Antibody Fv design against a TRAM domain-containing protein

The target was a TRAM domain-containing protein from Verrucomicrobiota.

Target sequence: MQRPKVDDQLTLLTDTGKAEALCAEVLDDPAVEDGIILKVLARGSFERGQQCWIEDEDGSKIGATVKGVEPKQTIDTEVTLSAVLPSE

Starting Fv, numbered sequentially along each chain: VH: QVQLVQSGAEVKKPGASVKVSCKASGYTFAAFTINWVRQAPGQGLEWMGWILPYDGDTNYAQKVQGRVTMTADTSTSTAYMDLRSLRSDDTAVYYCARVTLTDDPGNPGRKIVWGQGTTVTVSS VL: DIVMTQTPLSLSVTPGQPASISCKSSQSRVNSNGNTFLYWYLQKPGQPPQLLIYEVSNRDSGVPDRFSGSGSGTDFTLKISRVEAEDVGIYYCMQLYLGLWTFGQGTKVEIK

A model of the two together, with the target as the first chain:
Amino acid sequence: MQRPKVDDQLTLLTDTGKAEALCAEVLDDPAVEDGIILKVLARGSFERGQQCWIEDEDGSKIGATVKGVEPKQTIDTEVTLSAVLPSE
Amino acid sequence: QVQLVQSGAEVKKPGASVKVSCKASGYTFAAFTINWVRQAPGQGLEWMGWILPYDGDTNYAQKVQGRVTMTADTSTSTAYMDLRSLRSDDTAVYYCARVTLTDDPGNPGRKIVWGQGTTVTVSS
Amino acid sequence: DIVMTQTPLSLSVTPGQPASISCKSSQSRVNSNGNTFLYWYLQKPGQPPQLLIYEVSNRDSGVPDRFSGSGSGTDFTLKISRVEAEDVGIYYCMQLYLGLWTFGQGTKVEIK
Repeated sequence: MQRPKVDDQLTLLTDTGKAEALCAEVLDDPAVEDGIILKVLARGSFERGQQCWIEDEDGSKIGATVKGVEPKQTIDTEVTLSAVLPSE
Repeated sequence: QVQLVQSGAEVKKPGASVKVSCKASGYTFAAFTINWVRQAPGQGLEWMGWILPYDGDTNYAQKVQGRVTMTADTSTSTAYMDLRSLRSDDTAVYYCARVTLTDDPGNPGRKIVWGQGTTVTVSS
Repeated sequence: DIVMTQTPLSLSVTPGQPASISCKSSQSRVNSNGNTFLYWYLQKPGQPPQLLIYEVSNRDSGVPDRFSGSGSGTDFTLKISRVEAEDVGIYYCMQLYLGLWTFGQGTKVEIK
């Protein structure tokens, strides 16, 4: 999967199902090789430590872990995810 | 393929500490949590907590909160569980385990891969 | 919190006969695809748990056809069509939800 970009439409595949997600922020994490931190806006139930796939529009997937959950004034939730991009 | 290999059996006295290791292979170690689960003789499985190797974040079960420290070393792809102030009721087999993704498209499945277990015996 | 309740807690079975184990969860945890992350494990004596069934009804690789899982909502069942000597052990159901692992208390299966 290529590095996500702001405004990418993503799908989170979690143990509570699929959630459509809008990529709001992507940060490279210099402390972790190929590590990225994503913030996405999504609807659904999320908890820190939850395992998921992040799926792009091409159907490519990477594994990720929910790092944080912040409800917003809208019906969306800001979900912070950590992931490691494939080196190839 | 995903594999979790644990350190060998331990015999400890009450009040001592034990540190069990879990070496992972076949996946991106940093990206996923490692869970620890134990089983006392004749009893069911008890979840102890998880560690995320990415940044060392942890979540501990209430029963072991304050006595457990989980760590990870990404350079060796090894997770550790350190249990302190051992009591006889900490005698158990300790497992590390990880959720994997087994599916493919449409309806993703999730499997759990278990380490082989580490027997810890706490006796006078 | 979800509680997983297995019945029976113990089975004594004549070889070649069927066995059935029930697992009930205190709340329904169905994902948006109508599925539940419910698992069945067998723990043979002296061994770690081994996966039999994932996501209610899917057999893991190498698991014999005599094992089948079914159910939905809160009620799930593991069936063994013909119990063999190597099927002895403790069977656990387990549910994964919001990153939490919840185990049933186990069902011990023995040969008469």

All structures and effects described here were predicted by computation, and none was measured in the laboratory.

1. The first swap was VH Phe32→Val in CDR-H1, where the ring lay against target Gln51 and Gly63. The mutant was a far poorer predicted binder. Valine only grazed target Gln51 and Thr65, and was probably too short to cover the strand surface beneath the ring.

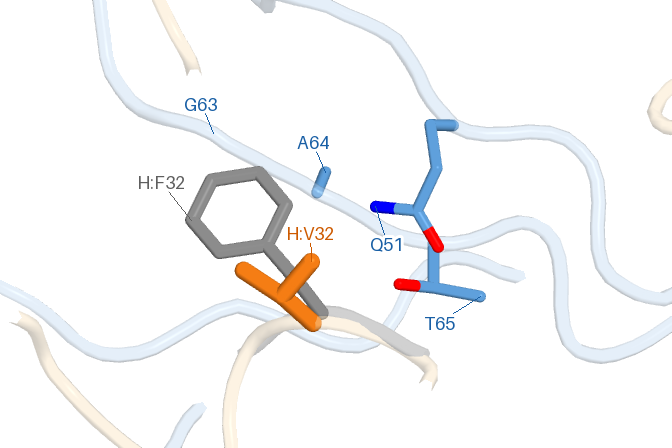
VH Phe32→Val near target Gln51, Gly63 and Thr65, with the old side chain gray, the new one orange and target residues blue. These views use one predicted model apiece and draw its polar contacts as dashes; a bond that most other predictions lack is treated as absent in the text.

2. VH Tyr54→Asn (CDR-H2) was paired with VL Asn33→Glu (CDR-L1). The tyrosine had hydrogen-bonded to target Asp29 and the Ile36 backbone and contacted Val32, Gly35, Ile37, Ser82 and Val84; the asparagine had just brushed target Lys18. The predicted effect was positive, and this mutant became the template. VH Asn54 hydrogen-bonded to target Asp29 and Lys67, although VH Asp57 lost its salt bridge to that lysine. VL Glu33 settled against target Lys18. Compact polar bonding or complementary charge may have helped, but the contributions could not be separated.

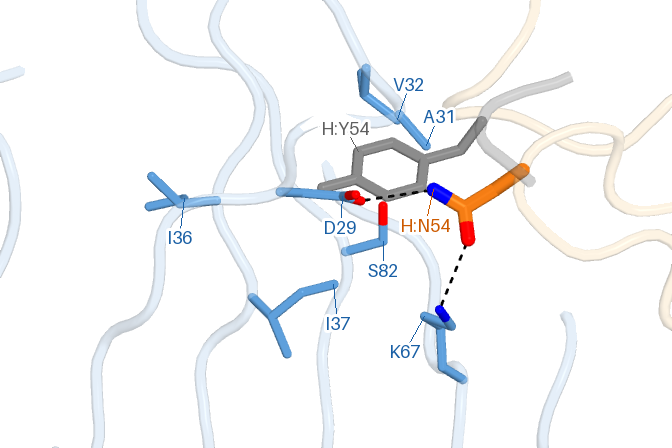
VH Tyr54→Asn with target Asp29, Val32, Lys67 and Ser82.

3. VL Tyr97→Arg replaced a CDR-L3 ring that rested on target Thr16. A large predicted loss followed. Arginine still reached Thr16, so the contacts offered no clear explanation.

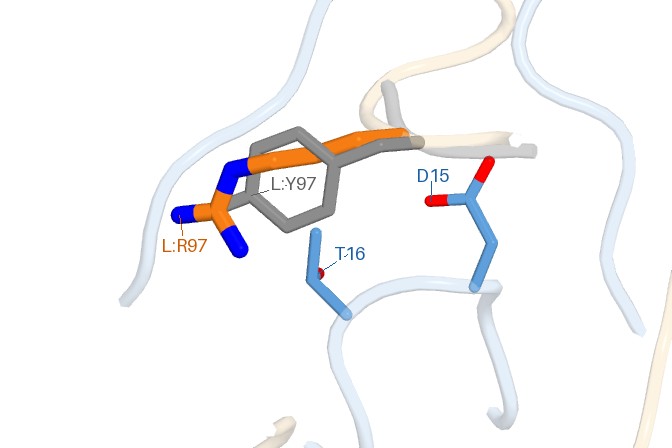
VL Tyr97→Arg beside target Asp15 and Thr16.

4. VH Arg110→Phe changed a CDR-H3 residue that had hydrogen-bonded to the backbone of target Leu13 and leaned on Thr14. The swap was predicted to improve binding and joined the template. The ring nestled among target Leu13, Thr14, Gln51 and Cys52, and VH Asn54 gained a hydrogen bond to target Ser82. Burying an aromatic face in this partly nonpolar site probably outweighed the bond given up.

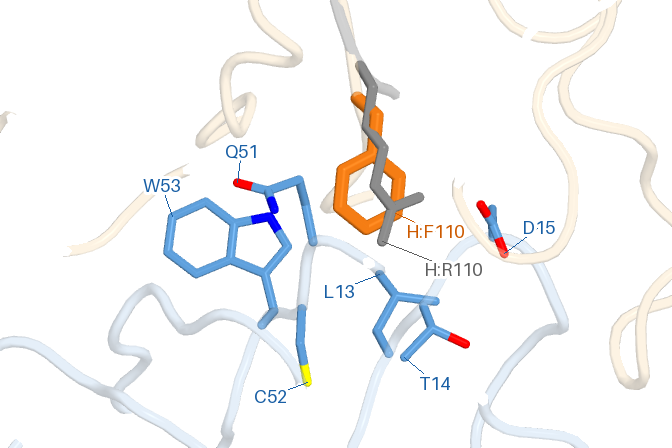
VH Arg110→Phe among target Leu13, Thr14, Gln51 and Cys52.

5. This mutant combined VH Thr102→Val, at a CDR-H3 residue whose backbone bonded to target Trp53, with VL Phe37→Tyr, at a CDR-L1 ring touching target Asp15. Predicted binding was essentially unchanged, and the template stood. The valine only skimmed Trp53, while neighbouring VH Asp103 came into contact with it. The tyrosine kept the Asp15 contact, apparently finding no partner for its hydroxyl.

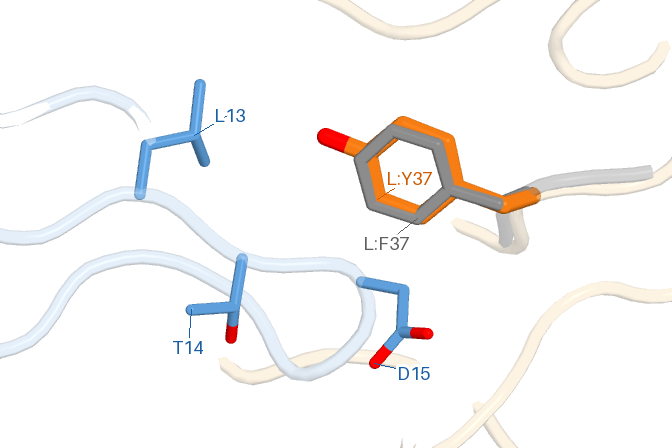
VL Phe37→Tyr near target Leu13, Thr14 and Asp15.

6. VL Tyr97→Arg, at the ring lying on target Thr16, was tried again, now with VH Phe110 in the template. It scored level with the template and was not kept. Arginine again met Thr16, and VL Phe37 reached target Thr14, but VL Asn31 and Ser32 lost their hold on target Thr16 to Lys18. The contacts did not explain the contrast with mutant 3; the cost of this swap may depend on the rest of the interface.

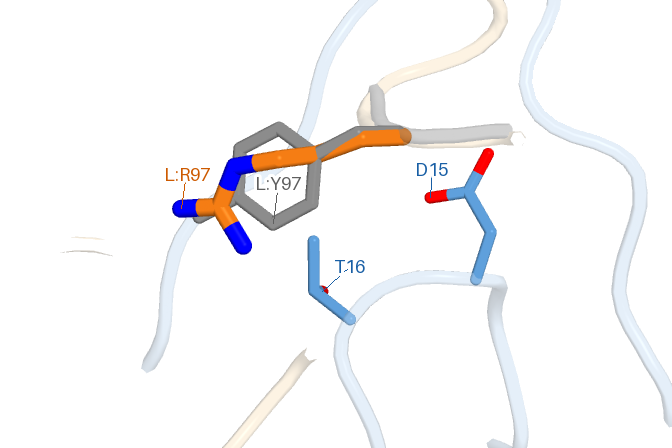
VL Tyr97→Arg with target Asp15 and Thr16.

7. VL Leu98→Tyr altered a CDR-L3 residue that touched target Thr16, Ser45, Phe46 and Glu47 and bonded through its backbone to Asp15. The predicted effect was neutral, leaving the template as it was. Tyrosine preserved all of this and extended to target Gln50, suggesting that the site had room for a ring but little to offer it.

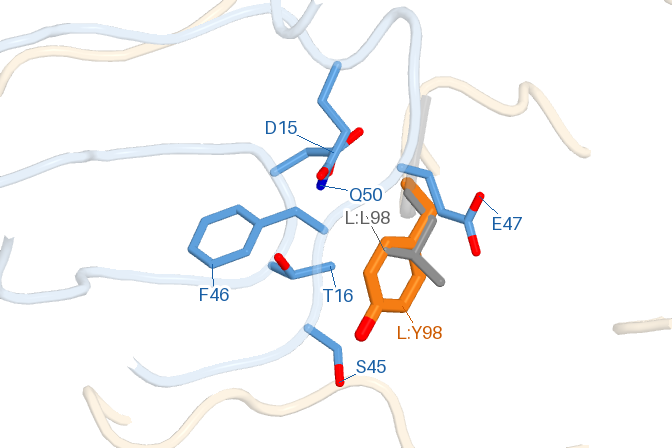
VL Leu98→Tyr with target Asp15, Thr16, Ser45, Phe46, Glu47 and Gln50.

8. VH Ala31→Val in CDR-H1 came with VH Thr102→Val; the old residues had made backbone hydrogen bonds to target Thr65 and Trp53, respectively. There was no predicted gain or loss, and neither was retained. Both bonds survived, and VH Val31 reached target Val32, Ser82, Ala83 and Val84. However, VH Phe32 lost target Gln51 and Val84, and VH Asn54 lost target Val32, so packing may simply have been redistributed.

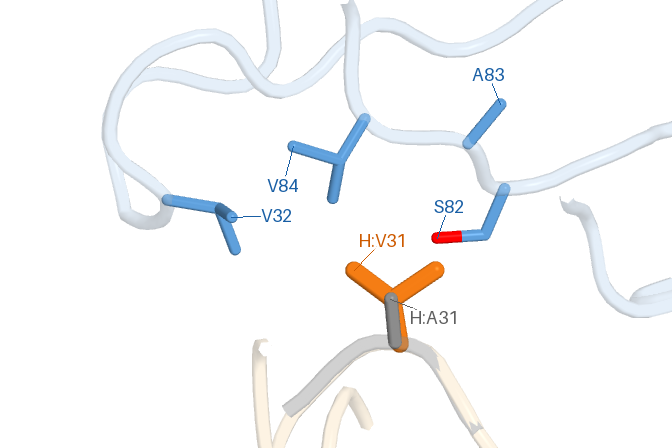
VH Ala31→Val near target Val32, Ser82, Ala83 and Val84.

9. VH Thr102→Val was then made alone, at the residue whose main chain bonded to target Trp53. The mutant was about as good a predicted binder as the template, which stayed. The bond persisted, and VH Asp103 again touched Trp53. A main-chain interaction presumably had no need of the threonine hydroxyl.

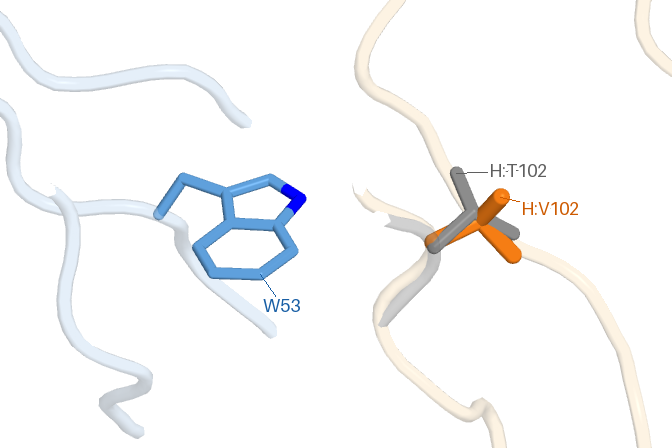
VH Thr102→Val beside target Trp53.

10. VL Glu33→Gln removed the charge from the side chain lying against target Lys18. Predicted binding hardly moved, and glutamate remained. Glutamine made the same contact, so the negative charge appeared dispensable, arguing against charge pairing as the source of the predicted gain in mutant 2.

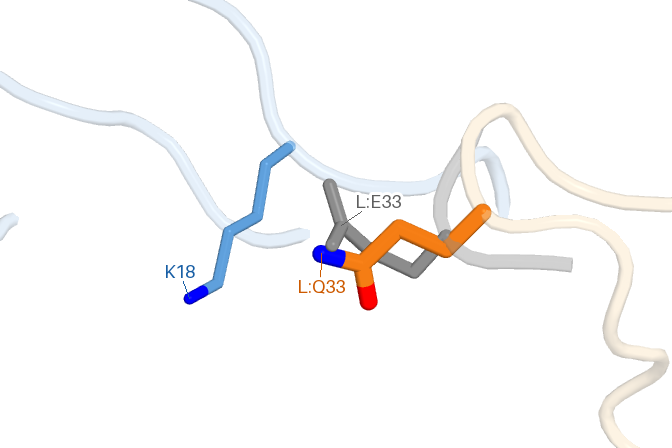
VL Glu33→Gln beside target Lys18.

11. VL Ser32→Tyr replaced a CDR-L1 serine hydrogen-bonded to the backbone of target Lys18. It scored about the same as the template and was set aside. Tyrosine lost the bond and made only glancing contact with Lys18, implying that this bond contributed little.

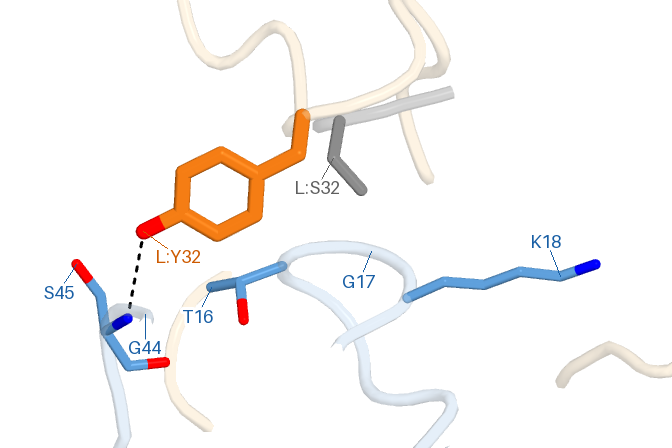
VL Ser32→Tyr near target Thr16, Gly17 and Lys18.

12. VH Phe32→Glu was combined with VH Pro108→Lys in CDR-H3. The ring had covered target Gln51, Gly63, Ala64 and Val84, and the proline had touched target Leu13. The pair was predicted to impair binding severely. Glutamate scarcely reached target Gln51 and Thr65, while lysine lay against target Trp53 and Lys61 instead of Leu13. VH Thr33 also lost its bond to target Gln51, and VH Phe110 its contact with Leu13. Losing the ring was a plausible cause, given mutant 1, but placing lysine beside lysine could also have mattered.

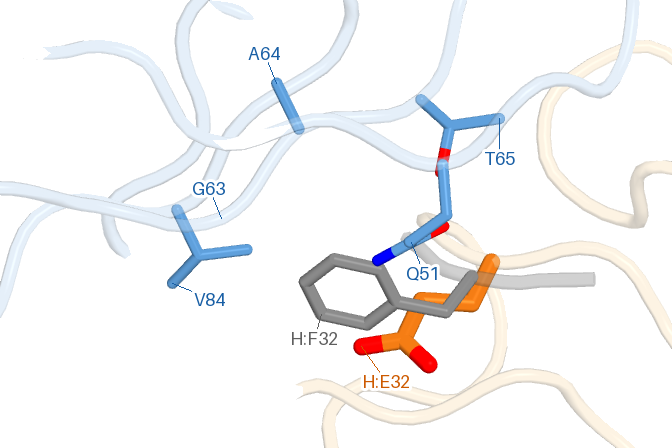
VH Phe32→Glu with target Gln51, Gly63, Ala64, Thr65 and Val84.

13. VL Gly99→Lys added a side chain where the CDR-L3 backbone bonded to target Asp15. The predicted effect was strongly negative. Lysine kept that bond and formed a salt bridge with target Glu47, yet VH Asn54 lost target Val32 and Ser82, and VH Phe110 lost target Leu13. Accommodating a long side chain may have shifted the whole Fv, costing more than the salt bridge returned.

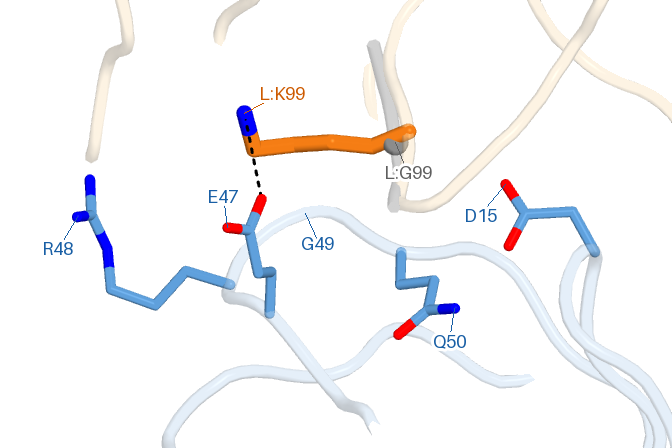
VL Gly99→Lys near target Asp15, Glu47 and Arg48.

14. VH Asp55→Tyr in CDR-H2 accompanied VL Leu98→Pro. The aspartate had formed a salt bridge with target Lys67; the leucine had bonded through its backbone to target Asp15 and touched Thr16 and Ser45 to Glu47. The mutant scored far below the template. Tyrosine hydrogen-bonded to target Asp29 and lay against Lys67, but the charge pair was gone. Proline, which has no backbone NH, lost the Asp15 bond and touched only Thr16 and Glu47. Either swap could have been responsible.

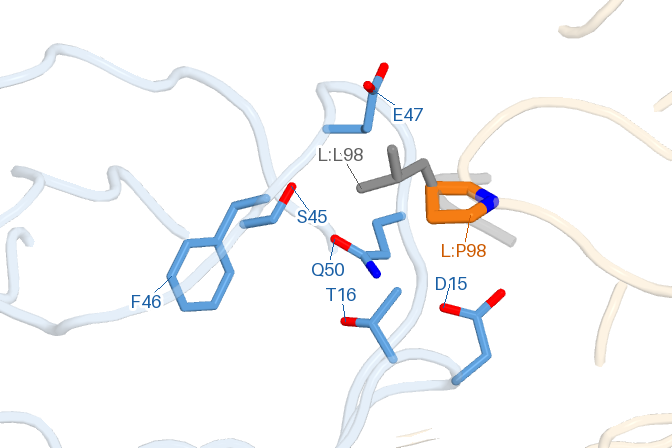
VL Leu98→Pro with target Asp15, Thr16, Ser45, Phe46 and Glu47.

15. VH Phe32→Tyr, at the ring covering target Gln51, Gly63, Ala64 and Val84, was made with VH Thr102→Val, at the backbone link to target Trp53. The predicted effect was negligible, and the template was unchanged. Valine behaved as it had alone. Tyrosine kept the ring's contacts and added a hydrogen bond to the Gly63 backbone. Set beside valine and glutamate at VH position 32, this suggested that the aromatic ring was what counted.

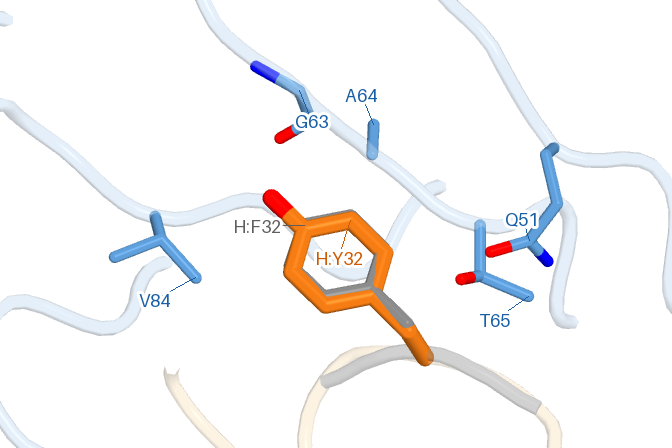
VH Phe32→Tyr with target Gln51, Gly63, Ala64 and Val84.

16. VH Phe110→Val shortened the side chain seated among target Leu13, Thr14, Gln51 and Cys52. The result was a plain predicted loss. Valine gave up those contacts and only brushed target Trp53. With arginine also less favored here, the site seemed to need both bulk and nonpolar character.

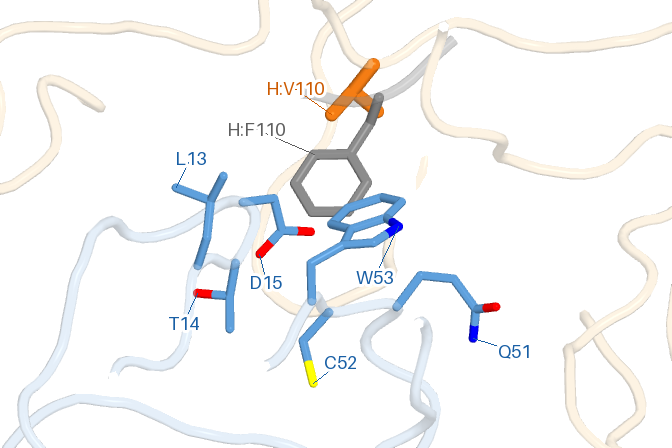
VH Phe110→Val among target Leu13, Thr14, Gln51, Cys52 and Trp53.

17. VH Thr28→Tyr in CDR-H1 was paired with VH Asn54→Ile. The threonine had touched target Val84; the asparagine had hydrogen-bonded to target Asp29 and Ser82 and contacted Val32. This mutant was a poorer predicted binder than the template. Tyrosine kept the Val84 contact, but VH Phe32 lost it. Isoleucine lay against Asp29 and Val32 without the hydrogen bonds. Lost polar bonding or crowding around Val84 could each have contributed.

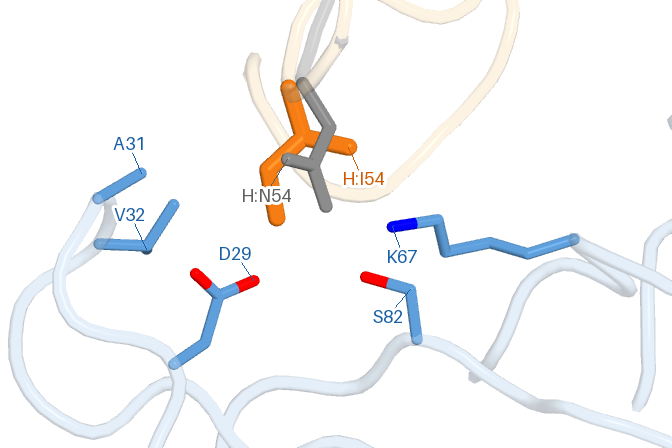
VH Asn54→Ile with target Asp29, Val32 and Ser82.

The best design was mutant 4, carrying VH Tyr54→Asn, VH Arg110→Phe and VL Asn33→Glu. It was a far better predicted binder than the starting Fv, with a confidently modelled interface.

Final sequences: VH: QVQLVQSGAEVKKPGASVKVSCKASGYTFAAFTINWVRQAPGQGLEWMGWILPNDGDTNYAQKVQGRVTMTADTSTSTAYMDLRSLRSDDTAVYYCARVTLTDDPGNPGFKIVWGQGTTVTVSS VL: DIVMTQTPLSLSVTPGQPASISCKSSQSRVNSEGNTFLYWYLQKPGQPPQLLIYEVSNRDSGVPDRFSGSGSGTDFTLKISRVEAEDVGIYYCMQLYLGLWTFGQGTKVEIK

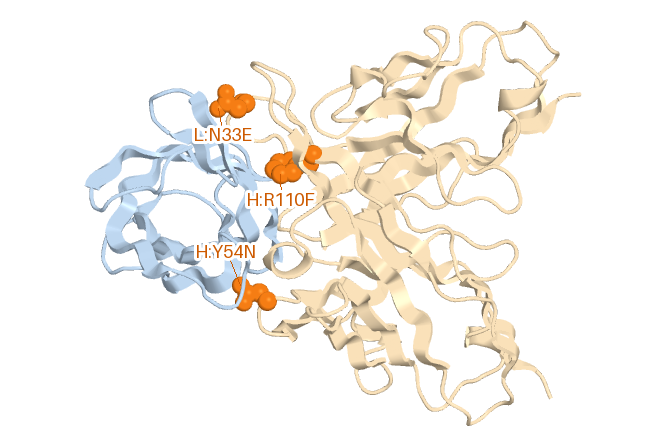
The final complex, with the target pale blue, the Fv pale orange and side chains that differ from the start shown as orange spheres.

Against this target, the predictions favored aromatic rings at two sites: phenylalanine or tyrosine at VH 32, over target Gln51, Gly63 and Ala64, and phenylalanine at VH 110, among target Leu13, Thr14, Gln51 and Cys52. Valine was disfavored at both. With less certainty, because these swaps came in pairs, they favored a small polar residue at VH 54 for target Asp29 and Ser82, and an aspartate at VH 55 for target Lys67.

In CDR-L3, the predictions favored keeping the backbone bonded to target Asp15, with leucine or tyrosine at VL 98 and glycine at VL 99. Lysine at VL 99, and possibly proline at VL 98, were changes to avoid, and tyrosine was safer than arginine at VL 97. VL 32, VL 33, VL 37, VH 31 and VH 102 tolerated the swaps tried. An added hydrogen bond or salt bridge did not guarantee a predicted gain; filling the aromatic sites while preserving the rest of the fit appeared to matter more.